# A nanobody against an archaeal thioredoxin-like fold protein

The surface covered by this nanobody was a largely hydrophobic patch of loops, bordered by helices bearing positively charged side chains. It belonged to a thioredoxin-like fold domain-containing protein from the TACK group of archaea.

Target sequence: MLFRYEVCLNAGWKFMKEIKVEVIGVDPPCMRCQAARKAVEKAAERLKANGITVHIEKANIMSKEVVKRYGALVSPAIAINGTVKIMGRVPSEDEIERLLREAAK

Starting nanobody sequence: QLQLVESGGGLVQPGGSLRLSCEASGFTTDNYNIGWYRQAPGKQRELVAFILFNGDLVYADSVKGRFTISRDNAKNTVYLQMNSLRPEDTAIYYCAAAVLAGGGYDLYWGKGTPVTVSS

Structure prediction before any mutation:
């Protein structure tokens, strides 16, 4: 009984964590917007081995959808699962990785 | 140089009305959103109402049906008509413009105009 529960918990609990990231910036993207996206892409690649799947989407900072959901932002901005975490700067890969691990919990 | 100058704030009783004005000058492009934020004591600054570059309007849910944003291009002025005011509307109201220029998207703020809704 104990072994069966432990095996189910250890072997059956695969963390299929899916995180949505919006890289919010101008269209067409400026250099800082491109750098922000690249940092997100690199952090997401590092997390694949941990069973975390990151869906990266581009969003136009001027659009009605972004303004309604997030208000007026400063580019580049990064929203993780619908919450703005970074605004007005290009984050490091390490910072994004930390935020993504927090969102996966 | 972009300048945003607010006016029209003051003390008003619940159920009353105020009209805020934002005189906005110095835009070098039509690609901007402009409107109003507010900040109540101890709270984060929140969006109230915006006019988007394409003419679309955005309102916070808490003000829909009571507040109306408009602009008068001849006067370079954006207005916020605030009706049916409540004590919860007490805040410093900021004119703000979000401008696409120089390969970036920048946010500019006025100095704010205080609104107090109290008996």
């Amino acid at each position: 009984m104990l072994f069966r529960y432990e095996v189910c918990l250890n072997a059956g609990w695969k963390f299929m964590k899916e995180i949505k990231v919006e890289v919010i910036g101008v269209d067409p993207p400026c250099m800082r917007c491109q750098a922000a996206r690249k940092a997100v892409e690199k952090a997401a690649e590092r997390l694949k081995a941990n069973g975390i799947t990151v869906h990266i989407e581009k969003a136009n900072i001027m659009s009605k959808e972004v303004v309604k959901r997030y208000g007026a932002l400063v580019s580049p901005a990064i929203a993780i699962n619908g919450t703005v975490k970074i605004m007005g700067r290009v984050p490091s890969e390490d910072e994004i990785e930390r935020l993504l691990r927090e969102a996966a919990k | 140089q972009l300048q945003l100058v607010e006016s029209g704030g003051g003390l008003v009783q619940p159920g009353g009305s105020l009209r805020l004005s934002c005189e906005a000058s110095g835009f070098t492009t039509d690609n901007y959103n402009i409107g109003w934020y507010r900040q109540a004591p101890g709270k984060q600054r929140e969006l109230v109402a915006f006019i988007l570059f394409n003419g679309d309007l955005v309102y916070a849910d808490s003000v829909k049906g009571r507040f109306t944003i408009s602009r008068d291009n001849a006067k370079n002025t954006v207005y916020l008509q605030m009706n049916s005011l409540r004590p919860e509307d007490t805040a410093i109201y900021y004119c703000a413009a979000a401008v696409l220029a120089g390969g970036g998207y920048d946010l500019y703020w006025g100095k704010g105009t205080p609104v107090t809704v109290s008996s």

Structures and outcomes alike were computed, and none came from an experiment. Numbering is sequential along each chain and follows no antibody scheme. Each step modified the best design so far and was compared with it. Residues belong to the binder unless marked as the target's.

## CDR2 and CDR3

Step 1, V58W in CDR2, was predicted to bind more weakly than the start. Neither design could be placed reliably on the target, so no contacts explained the cost of the larger side chain. V58 stayed.

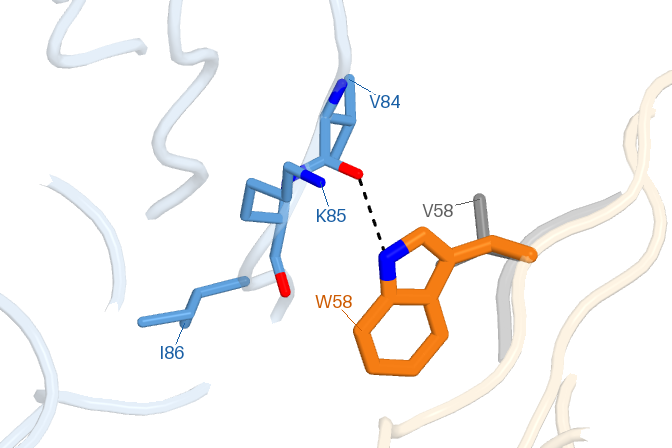
V58W near target V84, K85 and I86, with the old binder laid onto the new pose, the old side chain gray, the new one orange and target residues blue. In every panel, a dashed line is a polar contact in that particular model; some don't hold up in repeat predictions, and the text doesn't count them.

Step 2 combined D56W in CDR2 with L100F in CDR3 and was predicted to impair binding. The binder's placement remained uncertain, and neither aromatic could be blamed individually. Both were dropped.

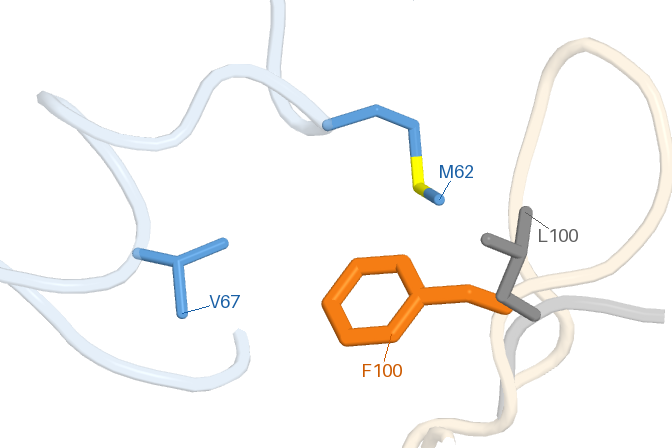
L100F near target M62 and V67, with the old binder laid onto the new pose.

Step 3, G104E in CDR3, was predicted to bind far more tightly and became the best design so far. The complex now had a well-defined arrangement, yet E104 made no consistent contact with the target. Replacing glycine may have restrained the loop, or the negative charge may have suited the basic surroundings.

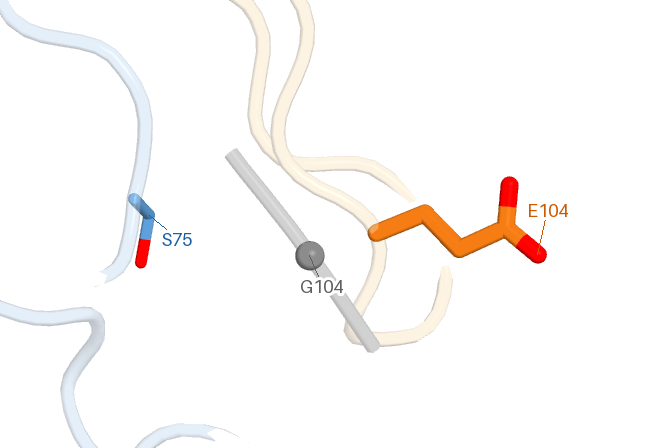
G104E, shown with target S75.

In step 4, A98T and E104G together were predicted to weaken binding greatly. A98 had only grazed target M62, and the variant no longer had a dependable placement. Reversing the previous substitution was the likeliest cause, though threonine may have contributed. A98 and E104 were retained.

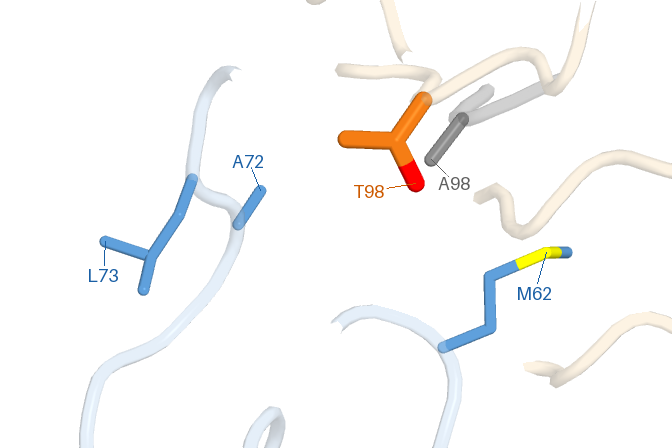
A98T beside target M62, A72 and L73.

## CDR3 along the target's exposed backbone

Step 5 introduced Y105S and D106N, and the pair was predicted to improve binding. Y105 had lain across target V26, I61, M62 and S75, with a hydrogen bond to the backbone of target L73. Serine kept that bond and the contact with target I61, while its main chain gained hydrogen bonds to target S75, including a backbone pairing. N106 brushed target V74, where aspartate had made no lasting contact.

Elsewhere, E104 formed a salt bridge with target R32, F50 met target A72 and L100 reached target M62, while framework Y37 and L47 lost contacts. A smaller residue at 105 plausibly let the backbones approach, although its effect was not separated from that of D106N. Both were carried forward.

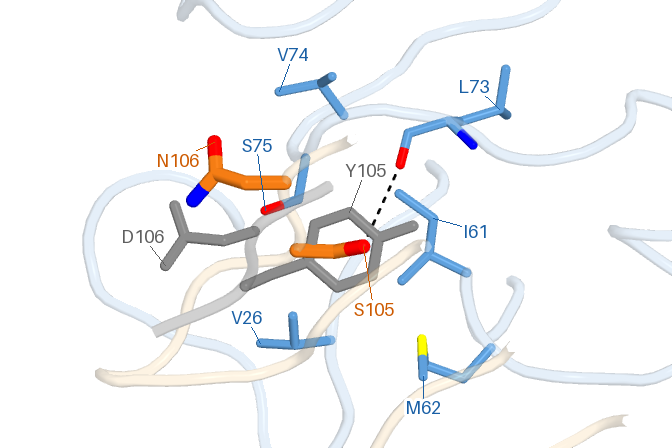
Y105S and D106N among target V26, I61, M62, L73, V74 and S75.

With F53V in CDR2 and G103V in CDR3, step 6 was predicted to bind much more weakly. The F53 ring had rested on target M62, a contact valine did not keep. V103 pressed against target C30, which glycine had only skimmed, and S105 lost its hold on target I61 and L73 and its backbone pairing with target S75. Either lost aromatic packing or a displaced CDR3 could account for the result, and neither substitution was kept.

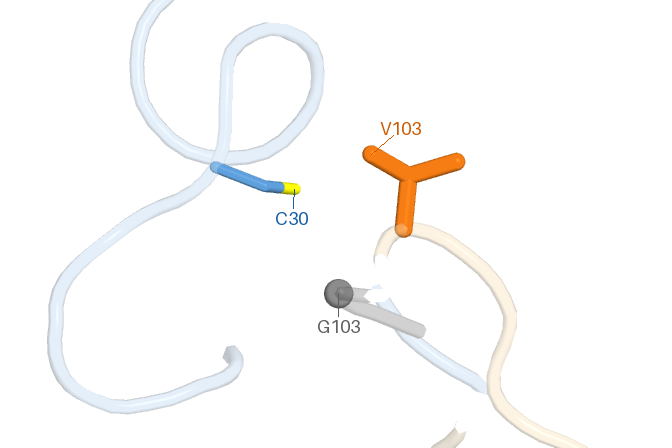
G103V next to target C30.

Step 7, G103Y with L107Y, was predicted to impair binding severely. Y103 also lay against target C30. L107 had spanned target A72, L73 and V74, but tyrosine reached only the alanine. F50, D56 and V58 lost contacts, while L47 and W109 gained some. Both larger residues tried at 103 thus accompanied large losses, suggesting a preference for glycine, though neither was tested alone. The pair was discarded.

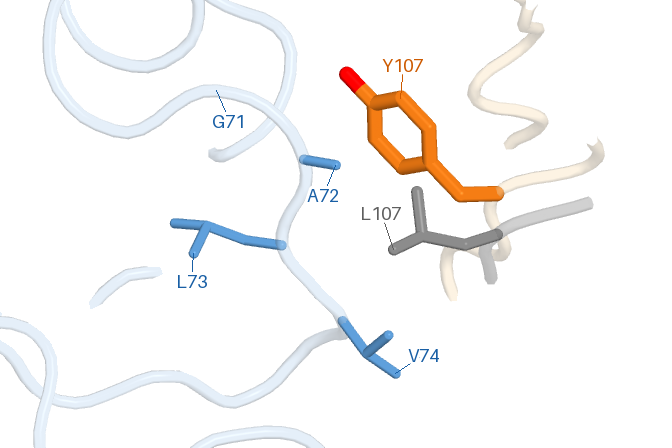
L107Y alongside target G71, A72, L73 and V74.

Step 8 paired L57T with S105Y, and much weaker binding was predicted. Position 57 was at the fringe of target K64 with either side chain. Tyrosine at 105 touched target I61 and M62 but gave up the hydrogen bonds to target L73 and S75, and N33 no longer nestled against target M62. That pointed to tyrosine as the more probable cause, and the step 5 design stood.

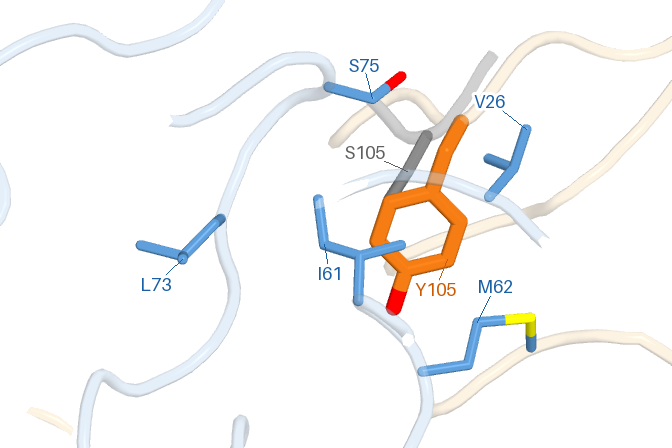
S105Y with target V26, I61, M62, L73 and S75.

## CDR1 and CDR3 around target M62

Step 9, N33L in CDR1, was predicted to bind far more weakly. Asparagine had both leaned on target M62 and hydrogen-bonded to its backbone. Leucine made nonpolar contact with target M62 and V67, but its side chain cannot form that bond. L47 also gained target V67, while D56 lost target K64. The hydrogen bond appeared to be worth more than extra hydrophobic contact, and N33 stayed.

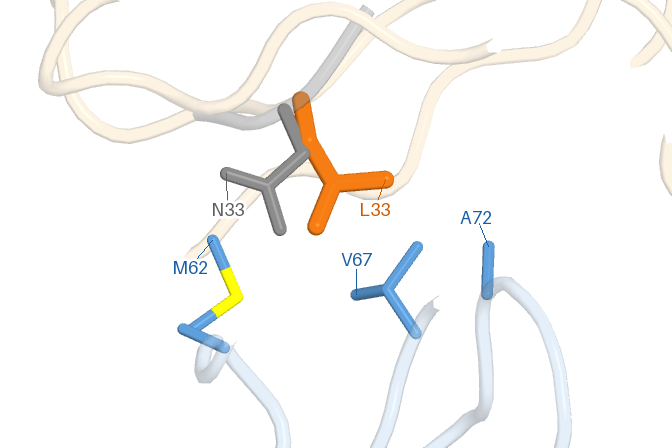
N33L near target M62, V67 and A72.

Step 10 combined N33L with L100W and was predicted to impair binding. L33 lacked the backbone bond and only grazed target M62 and V67. Tryptophan covered target V26 and M62, as L100 already had. S105 gained hydrogen bonds to target S75 but left target I61, and the E104 salt bridge disappeared. The loss was smaller than with N33L alone, so tryptophan may have compensated in part, but the pair was not kept.

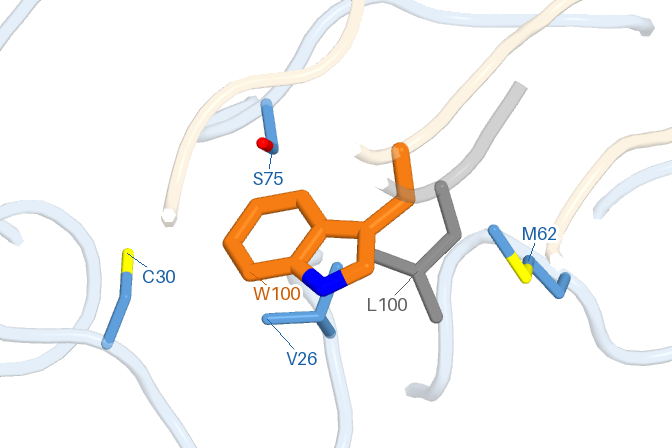
L100W amid target V26, C30, M62 and S75.

For step 11, N33M with S105Y, the prediction was far weaker binding. Methionine reached target V67 at the expense of both interactions with target M62. Tyrosine spread over target V26, I61, M62, L73, V74 and S75 and kept the bond to the target L73 backbone, yet the main-chain bonds to target S75 were gone. Broad contact again seemed a poor exchange for well-placed hydrogen bonds, and both substitutions were dropped.

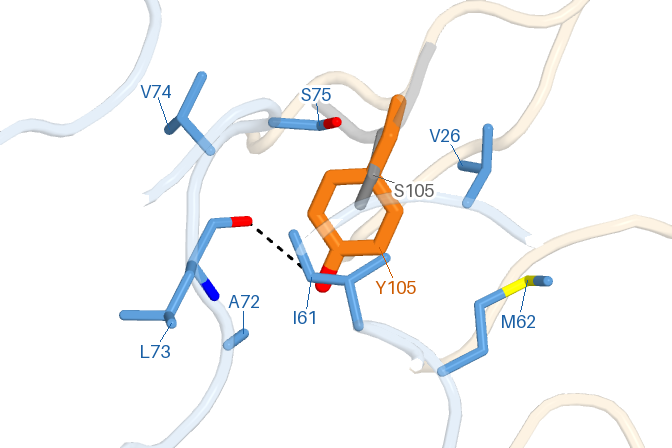
S105Y surrounded by target V26, I61, M62, A72, L73, V74 and S75.

## CDR3 from target R32 to the hydrophobic loops

Step 12, E104W, was predicted to impair binding greatly. Tryptophan lay against target R32 in place of the glutamate's salt bridge. An aromatic ring can interact well with arginine, but here the opposite charge appeared to suit it better. E104 remained.

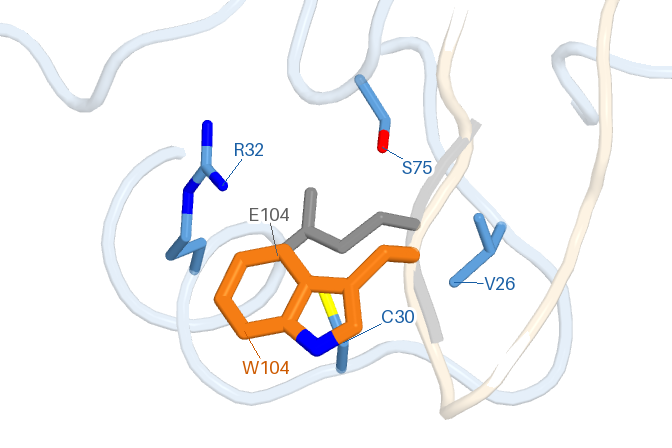
E104W with target V26, C30, R32 and S75.

Step 13, A98R with L100V, left predicted binding about the same. Where alanine had made only glancing contact, arginine extended over target I61 and M62 and hydrogen-bonded to the backbone of target L73. Valine preserved the contacts with target V26 and M62. Y37 and W109 gained contacts, but F50 and D56 lost theirs and the E104 salt bridge broke. Gains and losses may have cancelled, and the best design so far was unchanged.

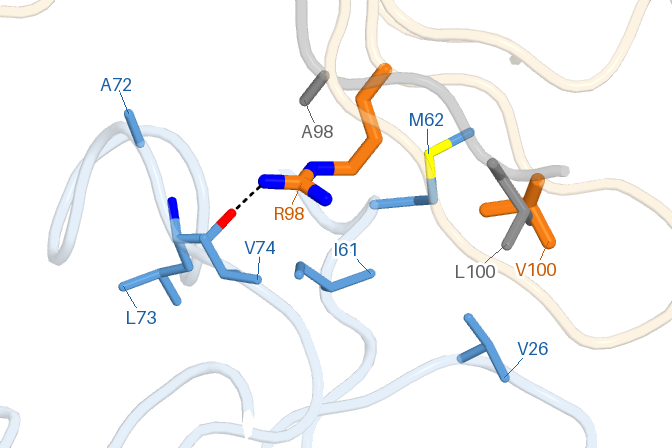
A98R and L100V among target V26, I61, M62, A72, L73 and V74.

Step 14, L107M, was predicted to bind much more weakly. Leucine had fitted against target A72, L73 and V74, whereas the methionine variant could not be positioned with confidence, leaving no new contacts to interpret. Together with step 7, this suggested that leucine's branched shape mattered beyond its hydrophobicity. L107 was kept.

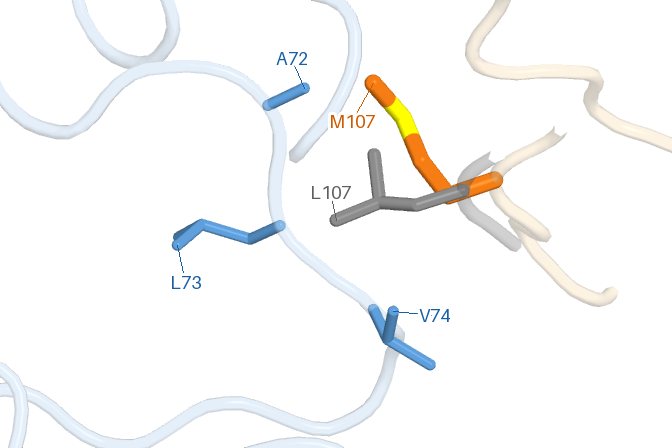
L107M beside target A72, L73 and V74.

Step 15 joined N54D in CDR2 with S105V and was predicted to bind more tightly. Position 54 had no persistent target contact before or after. Valine gave up the hydrogen bond to target L73, but retained the main-chain bonds to target S75 and touched target M62 as well as I61. A bond from the Y59 backbone to target K68 was lost.

Valine probably added hydrophobic contact while staying compact enough for backbone pairing, although a longer-range contribution from the charge of D54 could not be excluded. This became the best design so far.

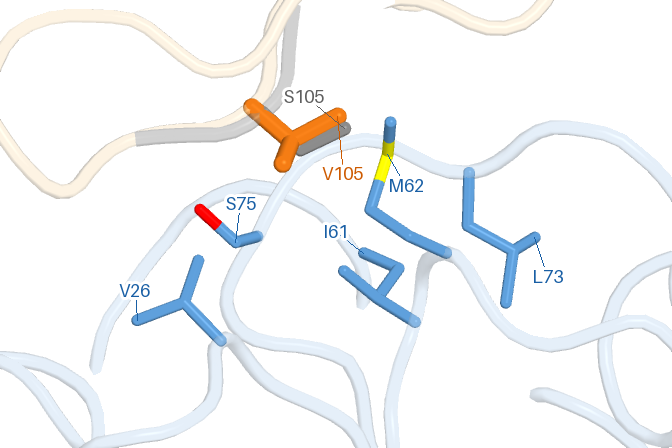
S105V near target V26, I61, M62, L73 and S75.

In step 16, L100Y and V105A were predicted to impair binding sharply. Alanine kept the bonds to target S75 and the contact with target I61, but no longer reached target M62. Y100 touched that methionine as well as target V26, and L107 lost target L73. Backbone pairing alone was apparently insufficient, though the cost could have come from either substitution. Neither was retained.

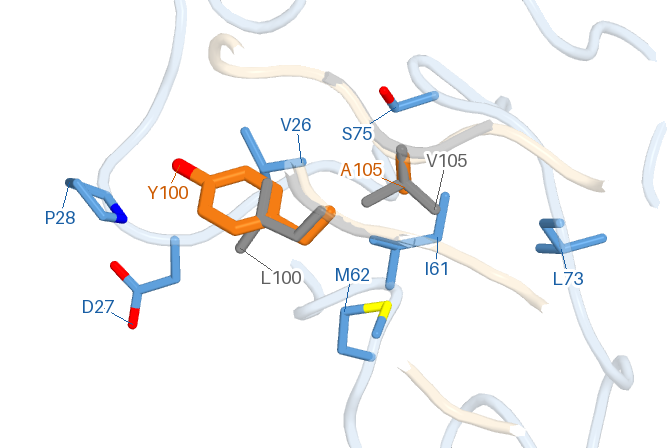
V105A and L100Y with target V26, D27, P28, I61, M62, L73 and S75.

## The whole interface

The best design overall came from step 15 and differed from the start by N54D, G104E, Y105V and D106N. It was predicted to bind far more tightly than the start, with a confidently modelled interface.

Final nanobody sequence: QLQLVESGGGLVQPGGSLRLSCEASGFTTDNYNIGWYRQAPGKQRELVAFILFDGDLVYADSVKGRFTISRDNAKNTVYLQMNSLRPEDTAIYYCAAAVLAGGEVNLYWGKGTPVTVSS

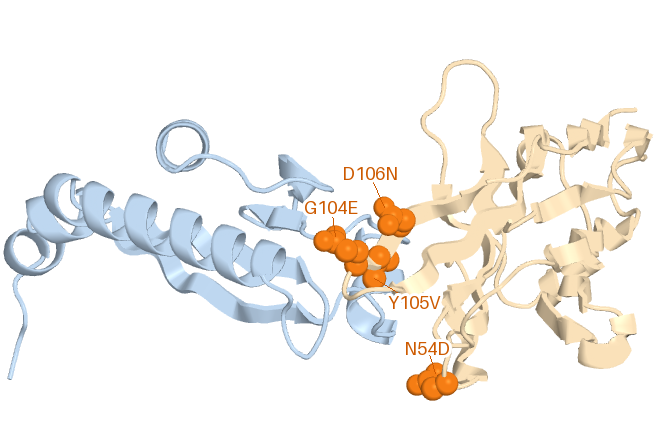
The final complex, with the target pale blue, the binder pale orange and side chains that differ from the start as orange spheres.

The predictions favored a CDR3 with glutamate at 104 facing target R32, leucine at 107 against target A72, L73 and V74, and a compact residue at 105. Valine there combined contact with target I61 and M62 with backbone pairing to target S75. In CDR1, they favored asparagine at 33, bonded to the backbone of target M62.

Around these, the preferred model had mostly nonpolar or aromatic side chains: F53 on target M62, L100 on target V26, Y37 and F50 on target A72, and L52 and V58 along the helix bearing target K64 and V67. The individual value of D54 and N106 remained unresolved.

The clearest things to avoid, on these predictions, were a hydrophobic replacement at 33, glycine or tryptophan at 104, and methionine at 107. Paired substitutions argued more tentatively against tyrosine at 105 or 107, enlarging G103 and shrinking F53. Overall, the predictions favored side chains that fitted the hydrophobic patch while preserving hydrogen bonds to the target's backbone at M62 and S75.